Researcher: The target is a LytTR family DNA-binding domain-containing protein from Alishewanella, possibly just one domain of it.

Target sequence: MYLKSELHYLLVVTTAGQALILANLKDAIGKCRELDGIQPHRSFWVSRSAIVRFKKLGREGVLVLHDHTEIPVSRSKVKAVQLFLEQAPLSSLSP

Starting binder, 83 residues: SNSSASAAEIAKAKKRGRRLVKKLDRIAKKAKKKGSASKKTVDRLKGPVKSGKKLIKKTDDHEFLILLSAAISVSIDKYGPLS

Structure prediction before any mutation:
């Protein structure tokens, strides 16, 4: 599941469907702090459960999602994304 | 952690989502009646009301319900003063 900021709209994308809301990304992130996710780029927020892997491309990268969508990771966010992915997913905490 | 929420948590999230959709609908209607927003802006507010109602009814995805409510709440905060 992820959010994408577009001109005037916030696109909410999930397995159940998608919705286009007249809202900005920064404020929406502030209102859903209970969700486990990260902002890898100024225009995107991605839940941990959606991420398959990080693919580093020089000083930047992409997050590959389960639906094969590639979400950009800006240079300033690469370290934060790497640290976020070093945490075990909540669903895999019990051996 | 549990990736699926309980039926009670899902029901609570749906109730909150429906409440927020109703509030956004009221904001859009008041803004139209007062002339404080253009027809285009009113239509843009009403689009999420219609799509939000459908998705809340259709889904049991708790994470989505929380995210949808967060996005609608942002719209309420931004456009509530215009109504």
């Amino acid at each position: 599941m992820y959010l994408k900021s577009e001109l005037h709209y916030l696109l909410v994308v999930t397995t159940a469907g998608q919705a286009l809301i007249l809202a900005n990304l920064k404020d929406a992130i502030g209102k859903c702090r209970e969700l486990d996710g990260i902002q890898p780029h100024r225009s995107f927020w991605v839940s941990r459960s959606a991420i398959v892997r990080f693919k580093k491309l020089g000083r930047e990268g992409v997050l590959v999602l389960h639906d094969h969508t590639e979400i950009p990771v800006s240079r300033s966010k690469v370290k934060a994304v790497q640290l976020f992915l070093e945490q075990a997913p909540l669903s895999s905490l019990s051996p | 952690s549990n990736s699926s929420a309980s039926a009670a948590e899902i029901a609570k999230a749906k109730k909150r989502g429906r409440r927020l959709v109703k509030k956004l609908d009221r904001i859009a209607k008041k803004a139209k009646k007062k002339g404080s927003a253009s027809k285009k802006t009113v239509d843009r507010l009403k689009g999420p009301v219609k799509s939000g109602k459908k998705l809340i009814k259709k889904t049991d995805d708790h994470e989505f319900l929380i995210l949808l409510s967060a996005a609608i709440s942002v719209s309420i905060d931004k456009y509530g003063p215009l109504s």

Where is the site?

Modeller: The binder's second and third helices cover a largely hydrophobic surface, including target strand residues Y9, V12, T14, A19, I21 and L22, helical K31, and loop residues M1 and L35. All structures and outcomes here come from a prediction model and may not reflect real binding.

Researcher: Mutations are always in the binder, and each variant is compared with the best design so far, the parent sequence. I66 touches target E34 and L35. Does I66V enhance binding?

Modeller: No, predicted binding is essentially unaltered. Valine reaches both residues, so the extra carbon seems dispensable. The parent sequence stays.

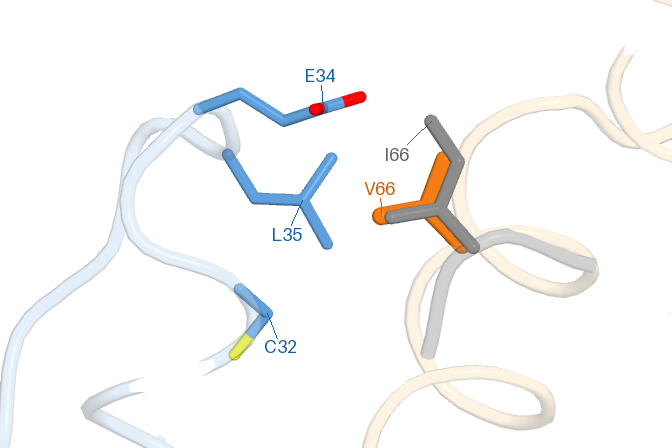
I66V beside target C32, E34 and L35, with the old side chain gray, the new one orange and target residues blue. Only one of the repeated predictions is pictured each time, with dashes for its possible hydrogen bonds; a bond that most other predictions lack is treated as absent in the text.

Researcher: Give me a call on S1Y, T59W and V74Q. S1 has no stable contact, T59 grazes target A16, and V74 sits against A23, D27, A28 and K31.

Modeller: Cut; predicted binding worsens sharply, with no reliable placement of the binder. A longer, polar glutamine may fit valine's niche poorly, though the mutations aren't separated.

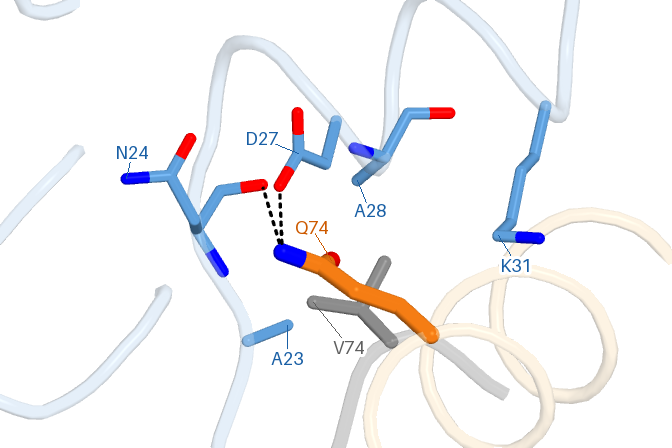
V74Q with target A23, N24, D27, A28 and K31.

Researcher: Evaluate T59L, E63R and F64L. T59 brushes target A16, E63 meets M1 and L35, and F64 covers V12 and T14.

Modeller: No discernible effect on predicted affinity, so none is kept. L59 skims T14 and A16, R63 has no lasting partner, and L64 touches M1. New hydrogen bonds from binder R44 to target H8 and Y9 may offset contacts lost elsewhere.

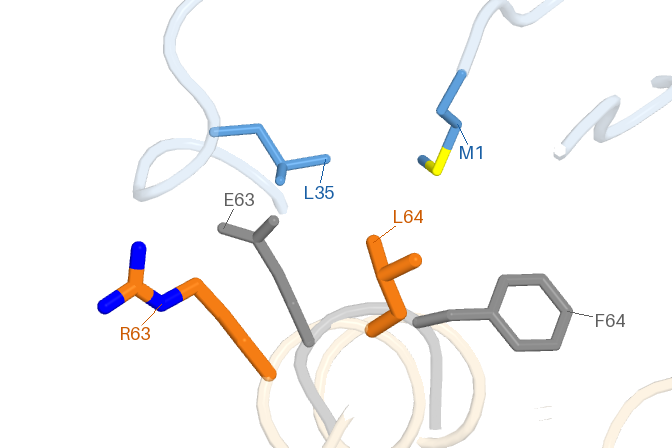
E63R and F64L near target M1 and L35, with the old binder overlaid on the new pose.

Researcher: Do G35K and E63V enhance binding? Binder G35 makes no steady contact, while E63 lies against target M1 and L35.

Modeller: No, modelled binding hardly changes, and the parent sequence stands. Binder K35 finds no partner and V63 retains both neighbours, suggesting they don't need an acid there.

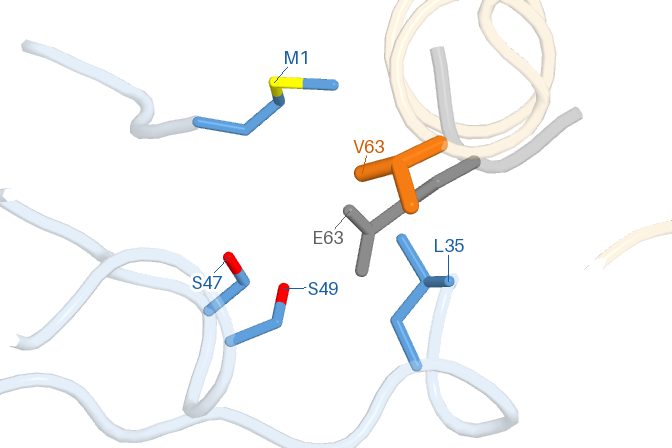
E63V with target M1, L35, S47 and S49.

Researcher: Keep or cut S1I, A71F and S73Y? S1 is free of the target, A71 touches I21, and S73 touches K31.

Modeller: Cut; expected binding falls steeply and the pose becomes uncertain. Two aromatic rings replacing small interface residues could hold the third helix off the target.

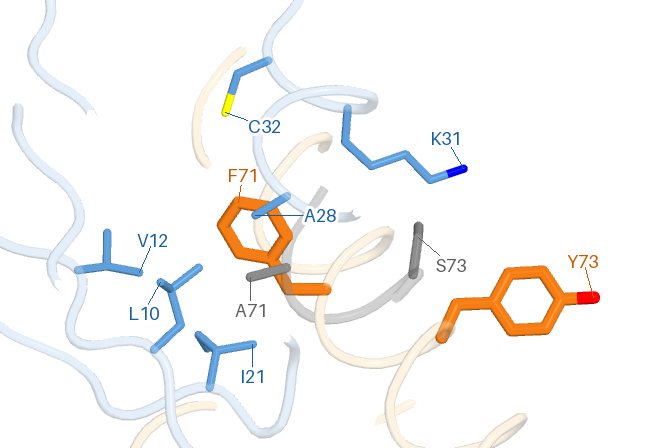
A71F and S73Y among target L10, V12, I21, A28, K31 and C32.

Researcher: How do L55G, F64Y and A71S affect affinity? The original residues contact target A19, V12 with T14, and I21, respectively.

Modeller: Predicted affinity decreases greatly, leaving no dependable pose. Glycine removes a side chain and can loosen a helix, while the other mutations bring hydroxyls to mostly nonpolar surfaces. Any could contribute.

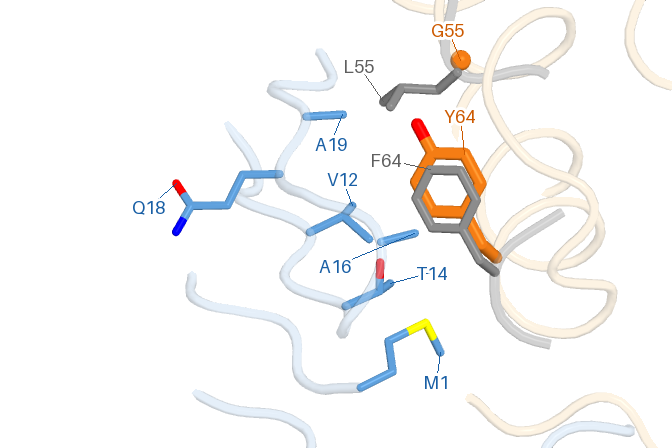
F64Y and L55G near target M1, V12, T14, A16, Q18 and A19.

Researcher: E63 rests on target M1 and L35, and A70 on K31. Is binding enhanced by E63L with A70M?

Modeller: No, it is predicted to be much diminished, with no convincing complex. Earlier variants tolerated valine or arginine at 63, so crowding by M70 is plausible but unproven.

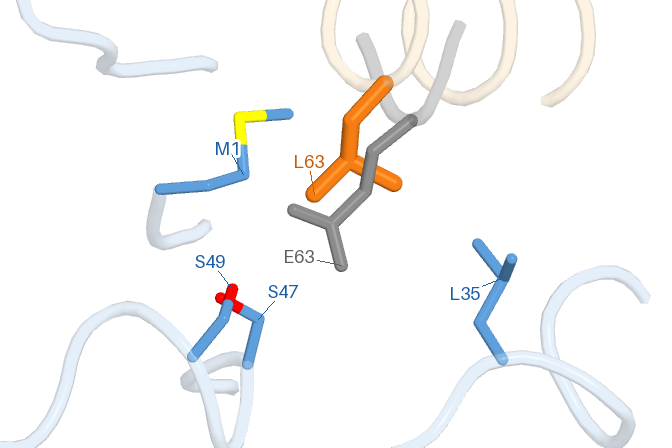
E63L with target M1, L35, S47 and S49.

Researcher: Your call on P48A with I72V? Both original residues touch target I21.

Modeller: Keep; predicted binding improves, making this the parent sequence. Both replacements still meet I21, and binder L55 gains Q18. Removing proline may regularize the second helix, or valine may fit more comfortably; the credit can't be divided.

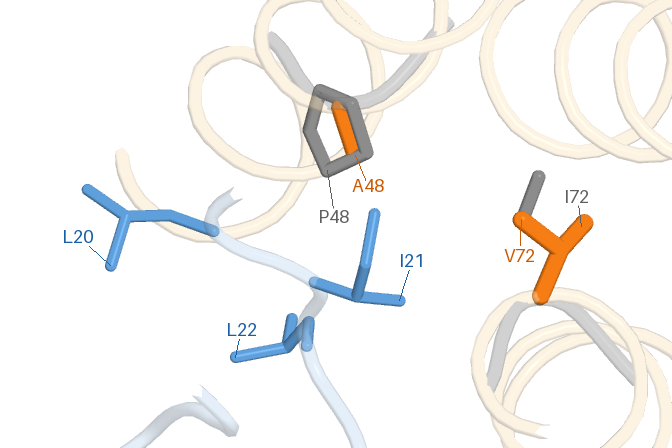
P48A and I72V beside target L20, I21 and L22.

Researcher: Evaluate V72N, where the valine leans on target I21.

Modeller: Computed affinity decreases, so valine stays. Asparagine loses I21, as does binder A48, and binder L55 and V74 also shed contacts. A polar amide probably disturbs the hydrophobic packing around I21.

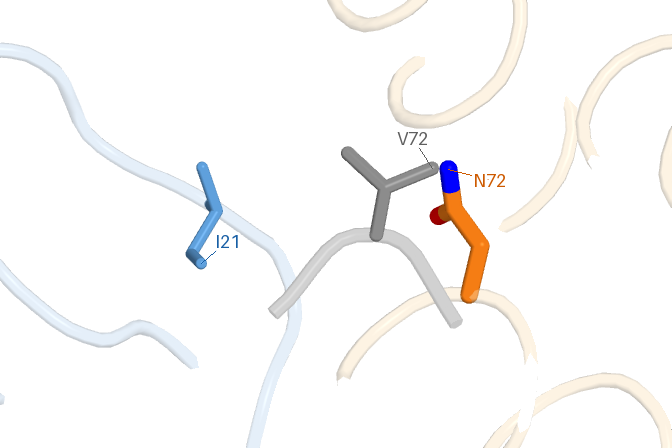
V72N beside target I21.

Researcher: Do S51P, F64L and S75N enhance binding? S51 grazes target A19, F64 contacts M1, V12 and T14, and S75 hydrogen-bonds to the L22 backbone.

Modeller: No, modelled binding is greatly diminished and the placement unreliable. Leucine at 64 was tolerated earlier, so I suspect proline distorting the helix or asparagine upsetting the backbone bond.

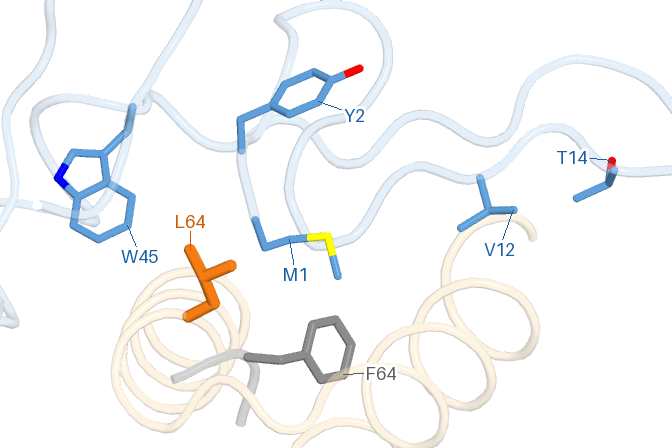
F64L with target M1, Y2, V12, T14 and W45.

Researcher: Keep or cut L55I? The leucine spans target G17, Q18 and A19.

Modeller: Cut; predicted binding worsens a great deal. Isoleucine holds only G17. Branching closer to the backbone may limit its reach in this parent sequence.

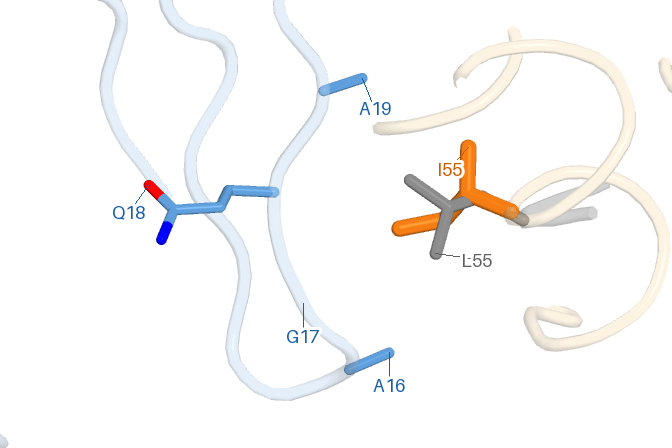
L55I against target A16, G17, Q18 and A19.

Researcher: Evaluate S51Y, where serine only skims target A19.

Modeller: Expected affinity decreases, so serine stays. Tyrosine makes no better contact, and binder L55 loses A19. The ring may nudge its own helix away from the strand.

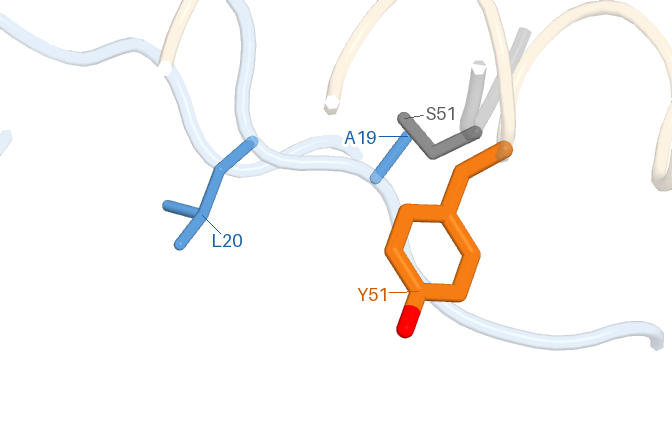
S51Y near target A19 and L20.

Researcher: L55 lies along target G17 to A19, and Y79 against L22. Do L55D and Y79R enhance binding?

Modeller: No, predicted binding drops drastically and no pose is trustworthy. Both put a charge where hydrophobic packing was, probably at a cost in shedding water.

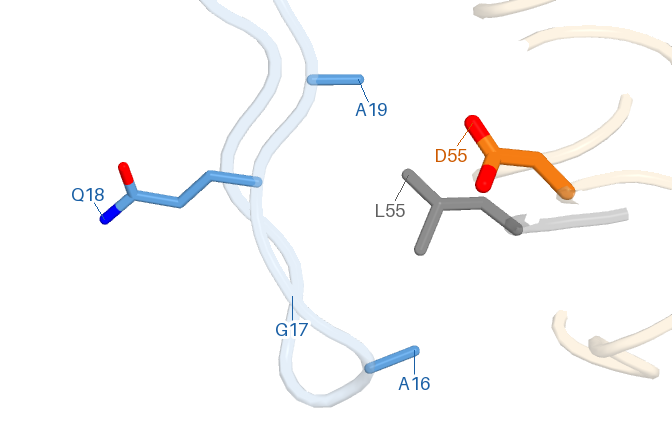
L55D with target A16, G17, Q18 and A19.

Researcher: Give me a call on F64A. The ring touches target M1, V12 and T14.

Modeller: Keep; predicted binding improves greatly, giving a new parent sequence. Alanine touches only T14, but binder S51 now hydrogen-bonds to the L20 backbone, and binder L55 trades Q18 for T14. Despite its contacts, the ring may have prevented the binder from settling against the strands.

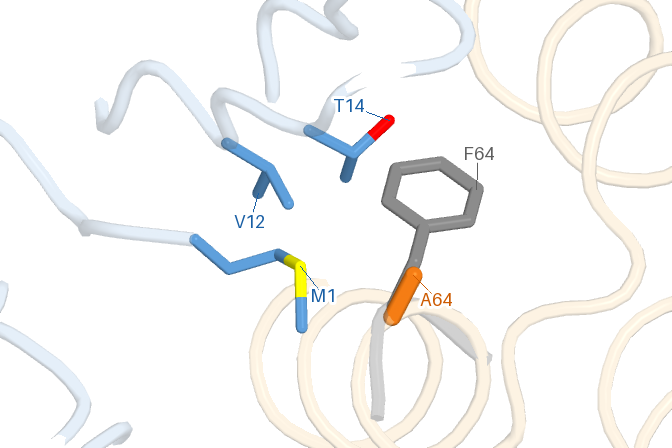
F64A beside target M1, V12 and T14.

Researcher: Evaluate A64S, with alanine resting on target T14.

Modeller: No discernible effect on computed affinity; alanine stays. Serine keeps T14, and binder L67 picks up V12. Small size seems to matter more here than polarity.

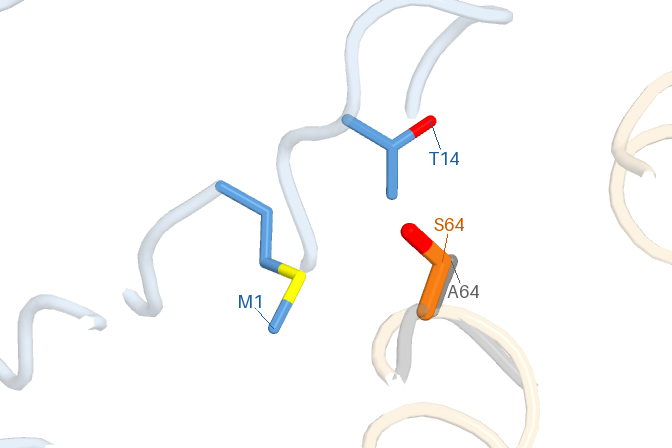
A64S with target M1 and T14.

Researcher: Is binding enhanced by L45F, S73Y and S75M? L45 contacts target L22, S73 meets K31, and S75 bonds to the L22 backbone.

Modeller: No, it is much diminished in the prediction. F45 only grazes L22, and Y73 still meets K31, but binder D77 loses its salt bridge to that lysine. M75 lies on I21 and L22 without the hydrogen bond. The added bulk apparently can't replace those polar links.

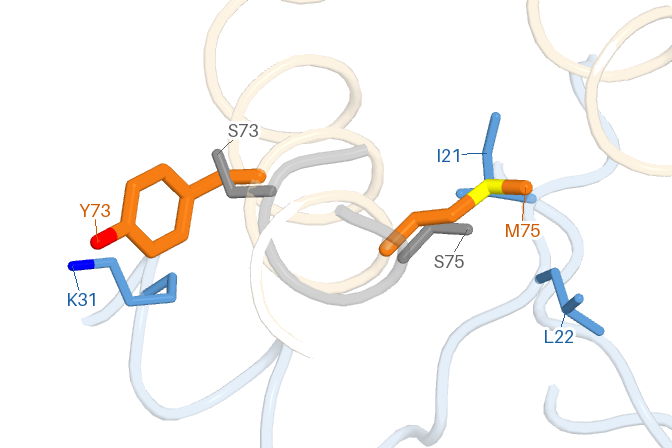
S75M and S73Y near target I21, L22 and K31.

Researcher: Keep or cut E63H with S75F? E63 touches target M1 and L35 and now hydrogen-bonds to S49, while S75 bonds to the L22 backbone.

Modeller: Cut; expected binding worsens severely, with no credible pose. Phenylalanine can't supply serine's hydrogen bond, a likely cause, though histidine may contribute.

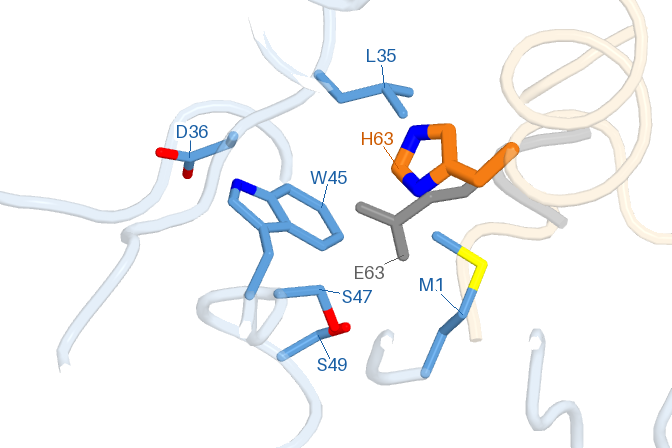
E63H among target M1, L35, D36, W45, S47 and S49.

Researcher: Evaluate R44D, L55I and K58R. R44 touches target L22, L55 contacts T14, A16, G17 and A19, and K58 brushes A16.

Modeller: Predicted affinity increases, and all three are kept. D44 touches Y9 and L22, and both it and binder K40 hydrogen-bond to Y9. I55 spans G17 to A19, while R58 still just brushes A16. The Y9 bonds may outweigh losing binder S51's backbone bond and the contacts of L68 and V72 with I21. L55I alone hurt earlier, so its effect may depend on its companions or on A64.

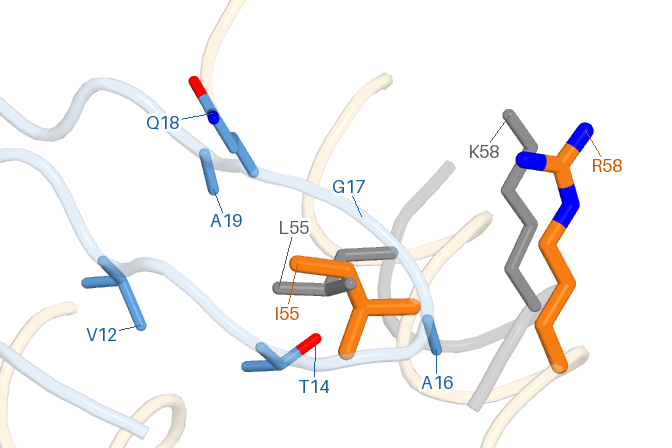
L55I and K58R with target V12, T14, A16, G17, Q18 and A19.

Researcher: Which design is best overall?

Modeller: That last variant, predicted to bind far better than the start, with a confidently modelled interface. It carries R44D, P48A, L55I, K58R, F64A and I72V.

Final sequence: SNSSASAAEIAKAKKRGRRLVKKLDRIAKKAKKKGSASKKTVDDLKGAVKSGKKIIKRTDDHEALILLSAAVSVSIDKYGPLS

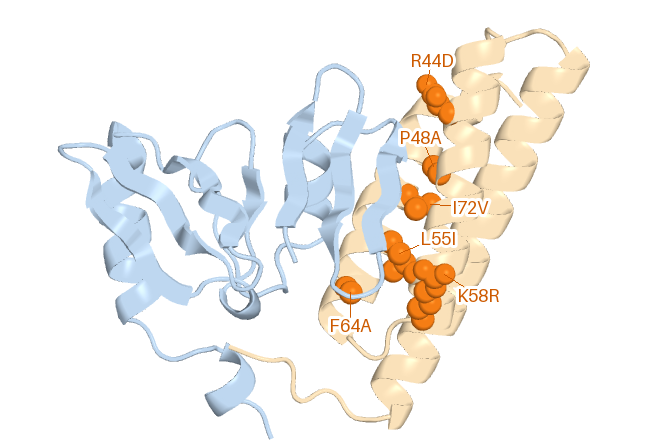
The final complex, with the target pale blue, the binder pale orange and side chains that differ from the start as orange spheres.

Researcher: What does this target want from a binder?

Modeller: The predictions favor compact hydrophobic packing: binder A48 and A71 on target I21, L67 amid M1, L3, V12, L35 and W45, and V74 between A23 and K31. Binder L45 and Y79 cover L22, and 55 suits leucine or, depending on context, isoleucine. The clearest single gain is a small residue at 64, where alanine and serine perform alike. Around this packing, the favored design has polar links from binder S75 to the L22 backbone, D77 to K31, and K40 and D44 to Y9.

The predictions disfavor tyrosine at binder 51 and asparagine at 72. With less certainty, since these mutations came in groups, they also argue against bulk at 70, 71, 73 and 75, glutamine at 74, and charge at 55 or 79.